# Shaping a minibinder against a mycobacterial tryptophanase

## The starting design

The starting design is a 68-residue, three-helix minibinder that lies against a helix of tryptophanase from Mycobacterium sp. JS623. The target sequence may represent just one domain.

Target: MGGVNTRSGAHKPTQRPVLPDDTKLAWELADTARNHLSAAETSSVHIAIGLGDQFAAIDLLLTVIAREQVHADADLMATVTAWLDCYRGHDDEPRLRDLLAGVAAGACPARAPDAVRRDDPGLDAATA

Starting binder: SRRRVMLLIALMRLRADLAGTPEAEEIFEEFARIVRANPDGEFSKKEIKKARKLVKKLNKLAEEKEAN

In silico complex, binder last:
Amino acid sequence: MGGVNTRSGAHKPTQRPVLPDDTKLAWELADTARNHLSAAETSSVHIAIGLGDQFAAIDLLLTVIAREQVHADADLMATVTAWLDCYRGHDDEPRLRDLLAGVAAGACPARAPDAVRRDDPGLDAATA
Amino acid sequence: SRRRVMLLIALMRLRADLAGTPEAEEIFEEFARIVRANPDGEFSKKEIKKARKLVKKLNKLAEEKEAN
């Protein structure tokens, strides 16, 4: 019983938002963007993750992915969308949703309907 | 904690990138105080917000150094 530990003077936002694996999401985005991050940006992402500030890490990573027009898998983008849905009402959520739309459209910049994005699964399997 | 070790490694890498930058050393000292105050790697929202600002300053210094 007993353990009501939130009462006073603590900003304990760790209960919200809840996402099954926002640390894993941050690392997947970092992997996607790794060749496009400066050394300082790389350190900033790792520092943010180490602080438990996955929001800041993901914000920076999405900014880089959108800026550099980095290819991001549809599964990864769906995970980011689900992550953002846990942040409805957050001040930064609308901005990040706009960034996310830019990343999805910029999978091939300015030409979303082309179906030009091809991961050749055979080549991926060969590297695993 | 693994997050704390990862945090320290990332800070050390950034510190090495900024070697010879006196302003950065004061920022790293301030950051170190936050990390030492939280040995289990659990940081309050206020501490995270402060650490985020410190990282922003370090990034600016790193960009200035790389531009030269």
């Amino acid at each position: 019983m007993g353990g009501v530990n939130t009462r006073s003077g603590a900003h304990k936002p760790t209960q919200r938002p809840v996402l099954p694996d926002d640390t894993k999401l941050a690392w997947e985005l970092a992997d996607t963007a790794r060749n496009h991050l400066s050394a300082a940006e790389t350190s900033s992402v790792h520092i943010a993750i180490g602080l438990g500030d996955q929001f800041a890490a993901i914000d920076l990573l999405l900014t880089v992915i959108a800026r550099e027009q980095v290819h991001a898998d549809a599964d990864l983008m769906a995970t980011v969308t689900a992550w953002l849905d846990c942040y409805r009402g957050h001040d930064d959520e609308p901005r990040l949703r706009d960034l996310l739309a830019g990343v999805a459209a910029g999978a091939c910049p300015a030409r979303a309907p082309d179906a030009v994005r091809r991961d050749d699964p055979g080549l991926d399997a060969a590297t695993a | 904690s693994r997050r704390r070790v990862m945090l320290l490694i990332a800070l050390m890498r950034l510190r090495a990138d900024l070697a010879g930058t006196p302003e950065a050393e004061e920022i790293f000292e301030e950051f170190a105080r936050i990390v030492r105050a939280n040995p289990d790697g659990e940081f309050s929202k206020k501490e995270i917000k402060k650490a985020r600002k410190l990282v922003k300053k370090l990034n600016k210094l790193a960009e200035e150094k790389e531009a030269n």

The binder's first and third helices flank the target's Ala40 to Leu51 stretch. Binder residues Leu7, Leu11, Phe31 and Val55 gather around the target's Ile47, while Met6 reaches the target's Trp27 and Arg52 forms a salt bridge with the target's Asp53.

All structures and outcomes here come from computation and remain unverified by experiment. Each step changes the template, meaning the best design so far, and is judged against it. Changes are always in the binder.

## Helix 1 and its neighbours

Step 1. How does Asp17 to Leu affect binding?

Prediction: Very favorably, most likely. Asp17 only grazes the target's Ala39, whereas leucine packs against both Ala39 and Ala40. These small nonpolar residues probably suit a hydrocarbon partner better than a carboxylate, which is costly to shield from water. The binder's Ala10, Leu14 and Arg52 also gain packing, on the target's Ser43, Ala40 and Ala56 respectively. Leu17 enters the template.

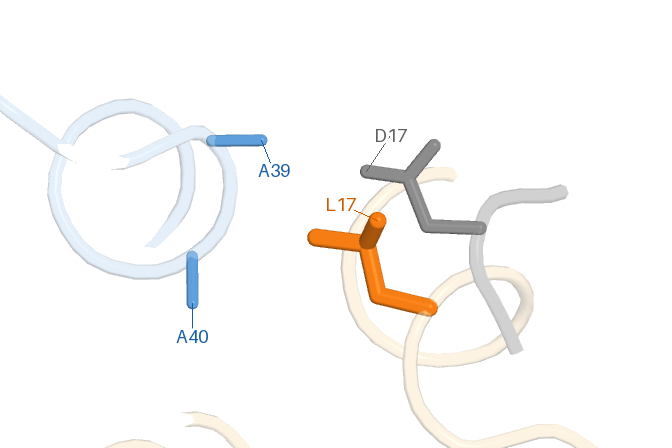
Asp17 to Leu beside the target's Ala39 and Ala40, with the old side chain gray, the new one orange and target residues blue. Throughout, dashed lines are the polar contacts of just the one model drawn; a bond that most other predictions lack is treated as absent in the text.

Step 2. After Leu17 to Lys, Phe43 to Leu, Glu63 to Pro and Glu66 to Phe, does binding go down?

Prediction: Yes, sharply, and the model cannot place the binder reliably. Lysine brings charge back beside the target's Ala39 and Ala40, and proline may disrupt helix 3, outweighing any relief from removing Glu63 near the target's like-charged Glu41. No single change can be blamed, and the template stands.

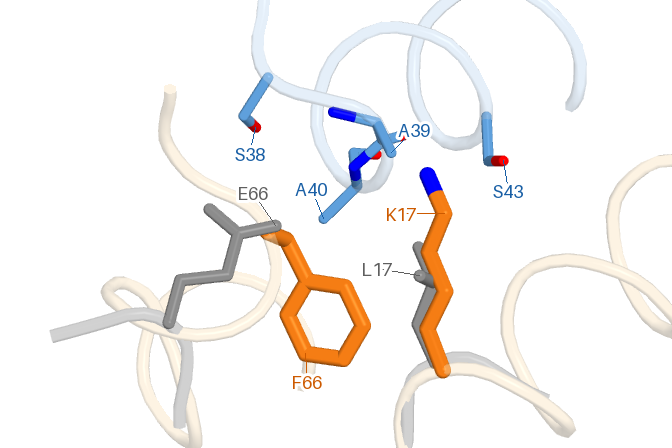
Glu66 to Phe and Leu17 to Lys, overlaid on the template's pose near the target's Ser38, Ala39, Ala40 and Ser43.

Step 3. Do Leu7 to Val, Leu11 to Gly, Phe31 to Leu and Phe43 to Met raise binding?

Prediction: They don't; they lower it greatly, leaving no dependable pose. In the template, these residues cover the target's Ile47, Gly50 and Leu51. Every replacement is smaller, so together they probably hollow out the nonpolar contact. The set is dropped.

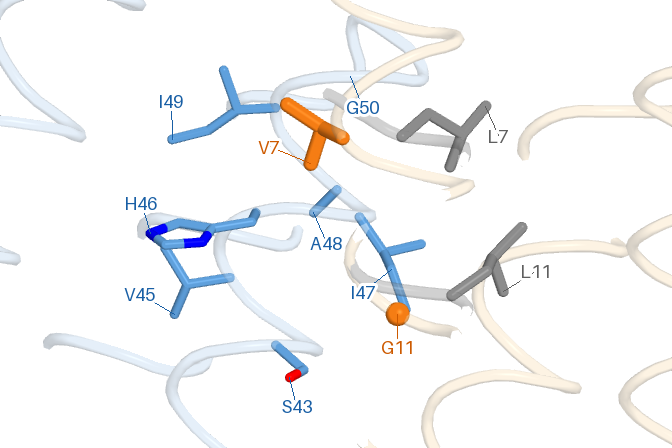
Leu7 to Val and Leu11 to Gly, laid onto the template's pose along the target's His46 to Gly50.

Step 4. What is the impact of Leu7 to Ile?

Prediction: Negligible, most likely. Isoleucine packs on the target's Ile47, Gly50 and Leu51, as leucine does. The binder gains hydrogen bonds from Arg3 to the target's Gly50 backbone and from its Ala10 backbone to the target's Ser43, but loses packing on His46 and some on Leu51. The trade seems even, and the template keeps Leu7.

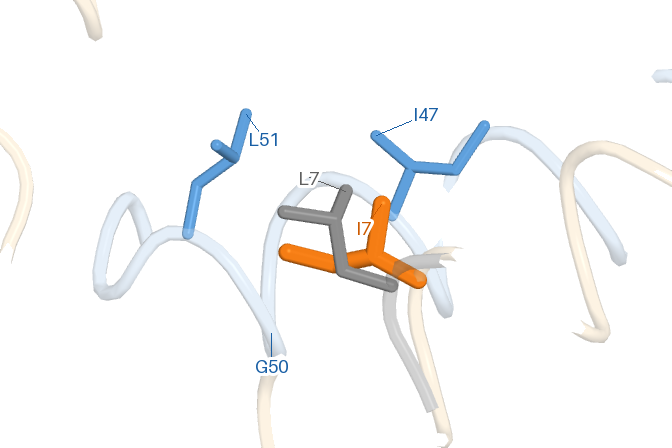
Leu7 to Ile against the target's Ile47, Gly50 and Leu51.

Step 5. Does binding fall after Leu11 to Ile?

Prediction: No, it stays about level. Either side chain packs on the target's Ile47, consistent with their similar size and nonpolar character. The binder's Arg3 gains a hydrogen bond to the target's Gly50 backbone, while its Val55 slips off Ile47. Leu11 stays.

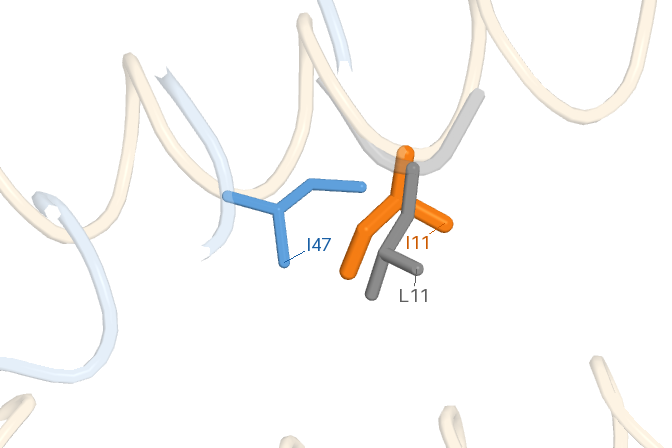
Leu11 to Ile beside the target's Ile47.

Step 6. Is binding raised by Met6 to Gln, Leu11 to Tyr, Ile48 to Leu and Arg52 to Phe?

Prediction: It isn't; it drops steeply, with no convincing placement. Glutamine puts a polar group where Met6 meets the target's Trp27 and Ile49, tyrosine may crowd the target's Ile47, and phenylalanine cannot form the salt bridge to its Asp53. Any of these could contribute, and nothing is carried forward.

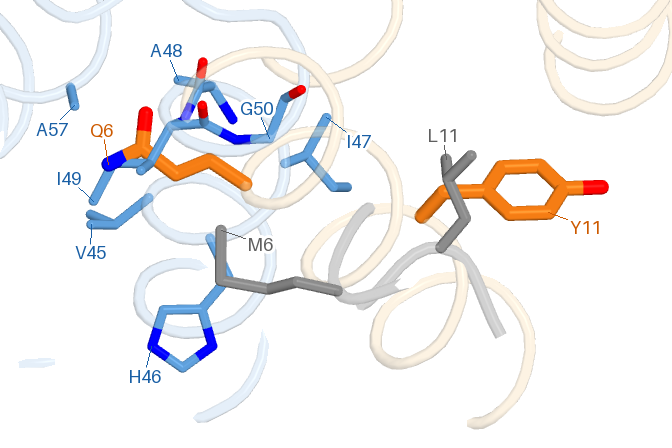
Met6 to Gln and Leu11 to Tyr, superimposed on the template's pose near the target's His46, Ile47 and Ile49.

## The edges at the target's Asp53 and Trp27

Step 7. How would you describe the effect of Arg52 to Lys?

Prediction: Strongly negative, most likely. Lysine keeps the salt bridge and packs on the target's Asp53, but arginine's contact with the target's Ala56 disappears, as does that between the binder's Val55 and the target's Ser44. Arginine's longer reach and broad tip may matter, though the contacts only partly explain so large a loss. Arg52 stays.

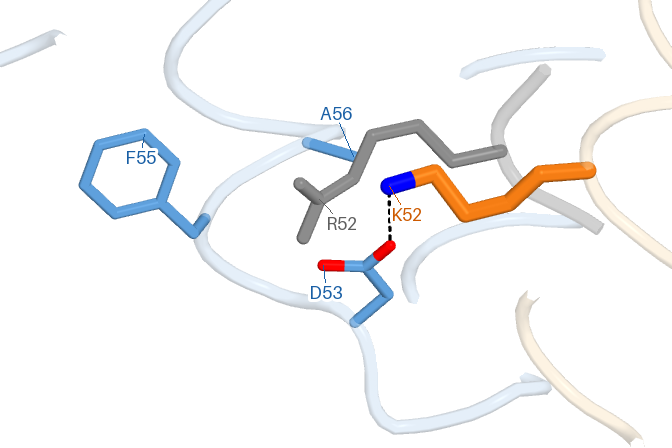
Arg52 to Lys near the target's Asp53, Phe55 and Ala56.

Step 8. With Met6 to Ser, does binding go down?

Prediction: Yes, a long way. Methionine spans the target's Trp27 and Ile49, while serine packs only on Trp27. The binder's Arg3 gains a hydrogen bond to the Ile49 backbone, but packing is lost on the target's Gly50, Ala39 and Ala56. A short polar side chain probably covers this nonpolar patch too poorly, and the change is discarded.

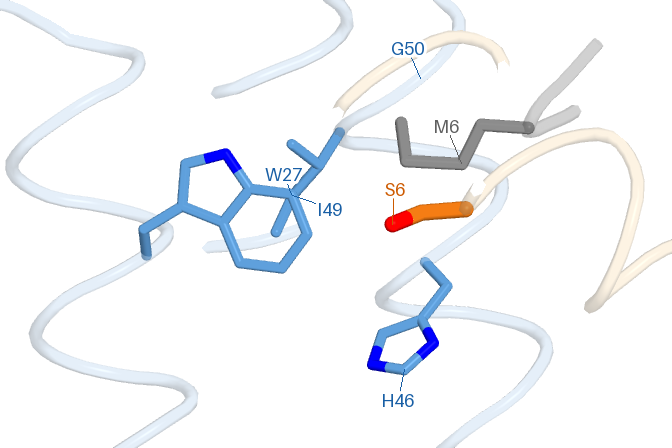
Met6 to Ser among the target's Trp27, His46, Ile49 and Gly50.

## Along the target's helix

Step 9. Do Arg3 to Asn, Leu14 to Asn, Phe31 to Trp and Ala51 to Met increase binding?

Prediction: They don't; it falls severely and the pose becomes uncertain. Asparagine replaces a leucine that packs on the target's Ala40, Ser43 and Ile47, while tryptophan and methionine add bulk near the target's Leu51. Lost packing and crowding are both plausible causes. The template is unchanged.

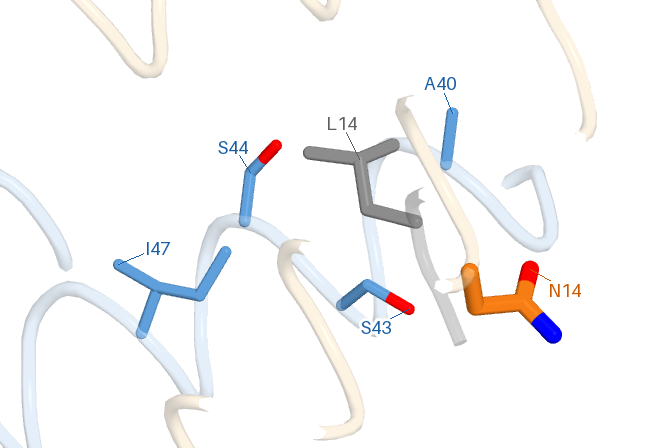
Leu14 to Asn, set on the template's pose by the target's Ala40, Ser43, Ser44 and Ile47.

Step 10. What does Ala10 to Asp do to binding?

Prediction: It most likely does great harm, and no trustworthy pose emerges. Alanine sits close against the target's Ser43, His46 and Ile47. Aspartate is larger and charged, so it probably lacks both room and access to water there. Ala10 stays.

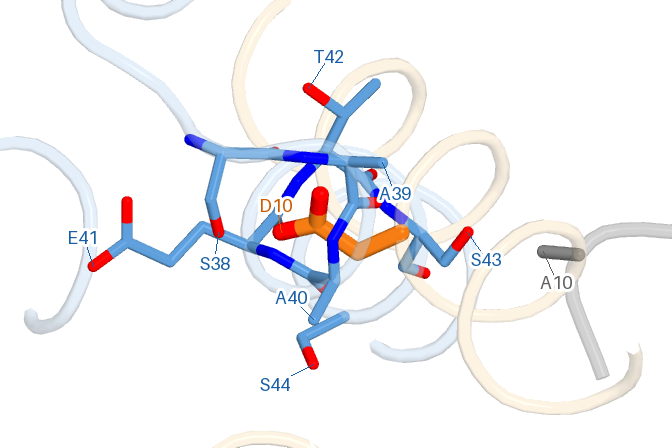
Ala10 to Asp, overlaid on the template's pose beside the target's Ser38 to Ser44.

Step 11. After Leu7 to Ile and Asn59 to Met, is binding lower?

Prediction: No, it clearly goes up instead. Asn59 makes only glancing contact in the template, whereas methionine packs on the target's Ala40, Glu41 and Ser44. Ile7 holds the target's Gly50 and Leu51 but leaves Ile47, and the binder's Arg3 hydrogen-bonds to the Gly50 and Leu51 backbone. Since Ile7 alone is neutral in step 4, the gain probably comes from methionine filling a loose spot, alone or in concert with Ile7. Both join the template.

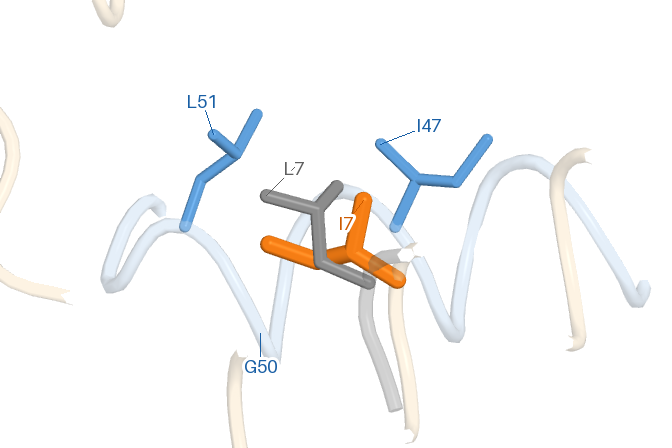
Leu7 to Ile next to the target's Ile47, Gly50 and Leu51.

Step 12. Do Phe43 to Ala, Ile48 to Leu, Val55 to Phe and Met59 to Leu strengthen binding?

Prediction: They don't; they weaken it greatly, and the model finds no firm placement. Alanine strips away a ring that meets the target's Leu51, while phenylalanine may be too large for valine's place against the target's Ser44 and Ile47. The individual effects cannot be separated, and the set is dropped.

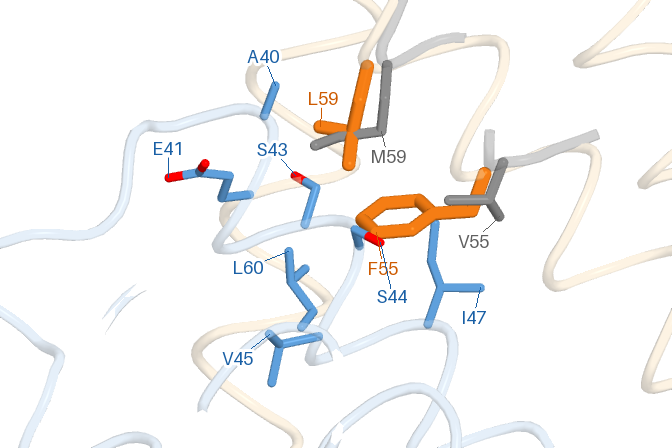
Met59 to Leu and Val55 to Phe, laid onto the template's pose near the target's Ala40, Ser44, Ile47 and Leu60.

## The binding face of helix 1

Step 13. What is the effect of Ile7 to Thr?

Prediction: Negative, most likely. Isoleucine packs on the target's Gly50 and Leu51, which threonine merely brushes. The binder's Ala10 regains the target's His46, but the hydrogen bonds made by Arg3 and the Ala10 backbone vanish. Threonine is probably too small and polar for this site, so Ile7 stays.

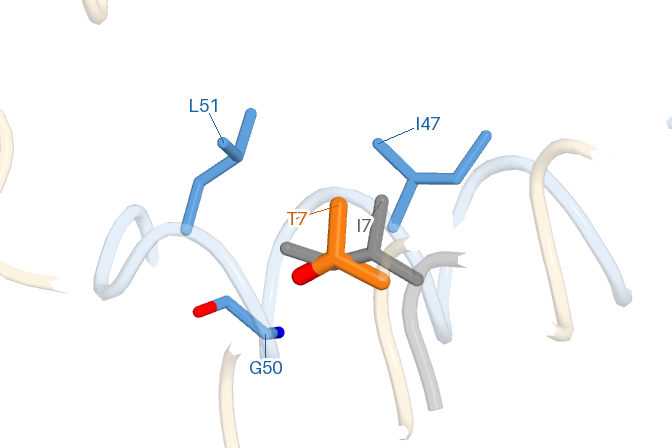
Ile7 to Thr facing the target's Ile47, Gly50 and Leu51.

Step 14. Does binding decline with Met6 to Leu?

Prediction: No, it holds roughly steady. Leucine keeps the packing on the target's Trp27 and Ile49 and adds His46. Set beside the serine result, this suggests that nonpolar bulk matters more than methionine itself. The template keeps Met6.

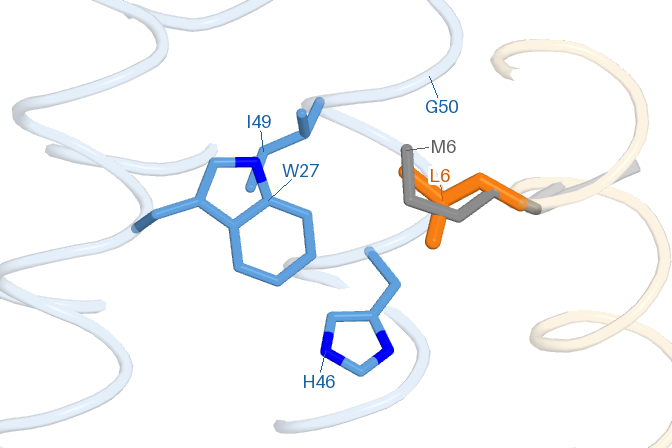
Met6 to Leu among the target's Trp27, His46, Ile49 and Gly50.

Step 15. Does Arg13 to Glu raise binding?

Prediction: It doesn't; binding is essentially flat. Arginine skims the target's Ser43 and His46, and glutamate skims only Ser43. So little contact probably explains why reversing the charge is tolerated. The change is not adopted.

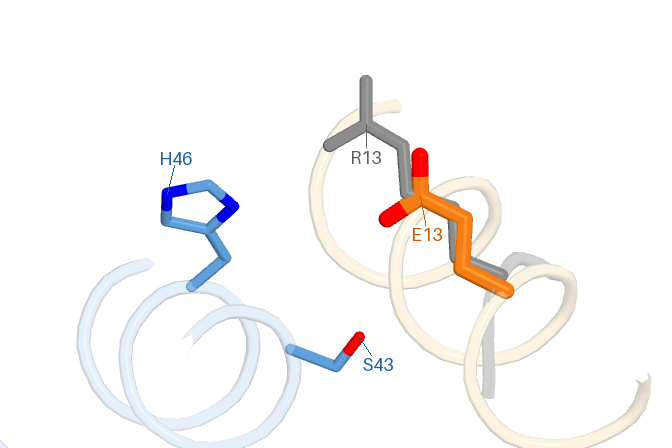
Arg13 to Glu near the target's Ser43 and His46.

Step 16. What is the combined impact of Met6 to Leu, Arg13 to Asp, Leu14 to Tyr and Ala51 to Gly?

Prediction: Positive, most likely. In this template Leu14 packs only on the target's Ala40. Tyrosine extends over Ala40, Ser43, Ser44 and Ile47, and hydrogen-bonds to Ser44 and the Ala40 backbone. The binder's Met59 trades the target's Ala40 for Leu60, and Gly51 largely gives up alanine's contact with the target's Leu51.

Leu6 and an acidic residue at position 13 are each neutral alone, which points toward tyrosine, whose ring and hydroxyl suit this partly polar surface. Neither Tyr14 nor Gly51 is tested separately, however, so the credit remains uncertain. All four changes enter the template.

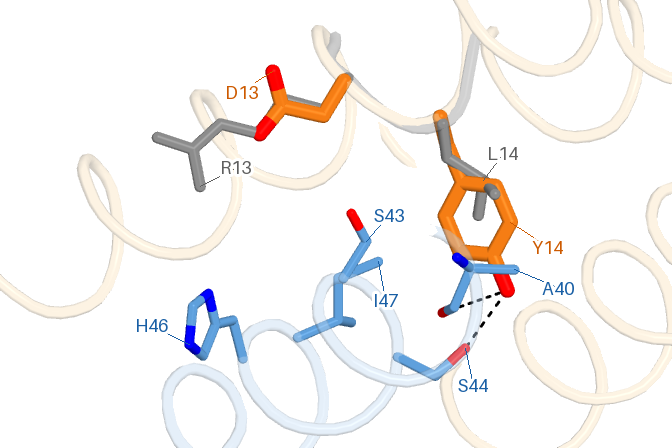
Leu14 to Tyr and Arg13 to Asp beside the target's Ala40, Ser43, Ser44, His46 and Ile47.

## Around the target's Leu51

Step 17. After Arg3 to Phe, Leu17 to Phe, Phe31 to Tyr and Gly51 to Ala, does binding go down?

Prediction: Yes, drastically, with no credible pose. Phenylalanine cannot make arginine's hydrogen bonds to the target's Gly50 and Leu51 backbone, and the added bulk may fit poorly against the target's Ala39, Ala40 and Ile47. The cause is unresolved, and the template stands.

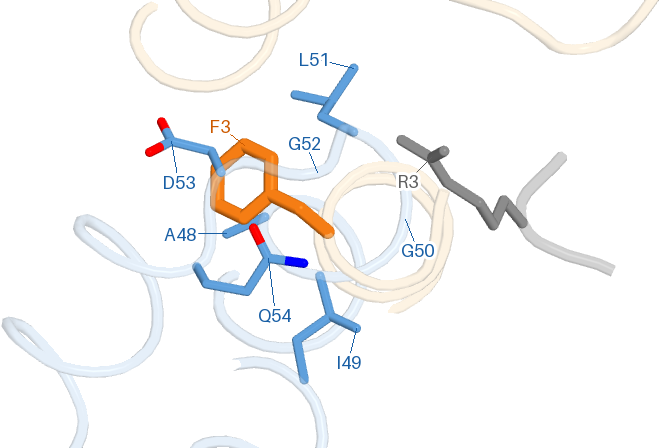
Arg3 to Phe, superimposed on the template's pose along the target's Ala48 to Gln54.

Step 18. Is binding improved by Leu6 to Ile, Phe43 to Ile, Gly51 to Arg and Met59 to Leu?

Prediction: It isn't; it is much weaker, and the binder's position is unclear. Arginine puts a long, charged side chain where glycine sits near the target's Leu51, and the other changes reshape packing on the target's Trp27, Leu51 and Leu60. Crowding is possible but unproven. None is kept.

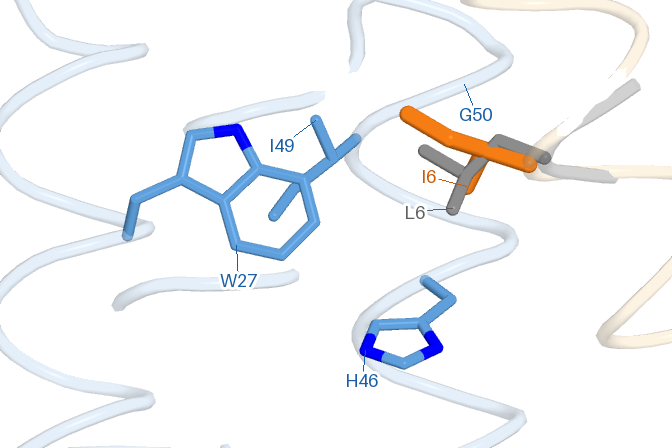
Leu6 to Ile by the target's Trp27, His46, Ile49 and Gly50.

Step 19. How do Phe31 to Ala and Phe43 to Ile affect binding?

Prediction: Very unfavorably, most likely, and no reliable pose remains. In the template, Phe31 packs on the target's Ile47 and Phe43 on its Leu51. Removing both rings probably leaves gaps around these side chains and may loosen the binder's own core. Both phenylalanines stay.

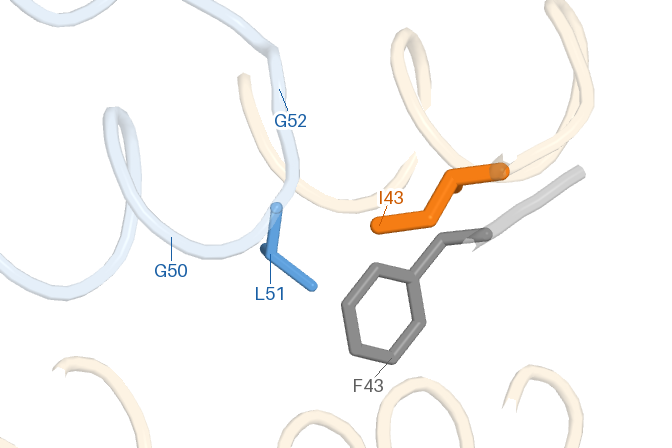
Phe43 to Ile near the target's Gly50, Leu51 and Gly52.

## The resulting design

The best design overall comes from step 16: SRRRVLILIALMDYRALLAGTPEAEEIFEEFARIVRANPDGEFSKKEIKKGRKLVKKLMKLAEEKEAN

It carries Met6 to Leu, Leu7 to Ile, Arg13 to Asp, Leu14 to Tyr, Asp17 to Leu, Ala51 to Gly and Asn59 to Met. Its interface is modelled with confidence, and it is predicted to bind far better than the starting design.

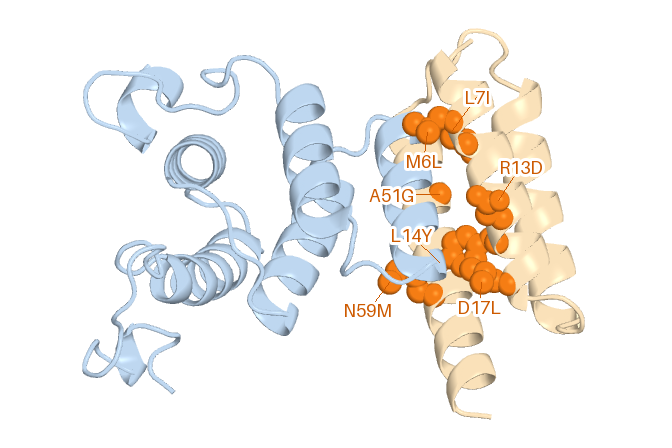
The whole final complex, with the target pale blue, the binder pale orange and side chains that differ from the start as orange spheres.

## What this target wants

The predictions favor nonpolar cover along the target's helix. On the binder, that means leucine at 17 against the target's Ala39 and Ala40, methionine or leucine at 6 against Trp27 and Ile49, and leucine or isoleucine at 7 and 11 around Ile47, Gly50 and Leu51. Tyr14 and Met59 appear to suit the surface around the target's Ser44, though each arrives with other changes.

At the edge, the predictions favor the binder's Arg52 opposite the target's Asp53, where lysine is a poor substitute. The binder's Arg3, Phe31, Phe43, Ile48 and Val55 also seem worth keeping, but they are only ever changed in groups. Position 13 tolerates either charge.

The predictions disfavor small polar residues at binder positions 6 and 7, aspartate at 10 or 17, and removing both phenylalanine rings from around the target's Ile47 and Leu51.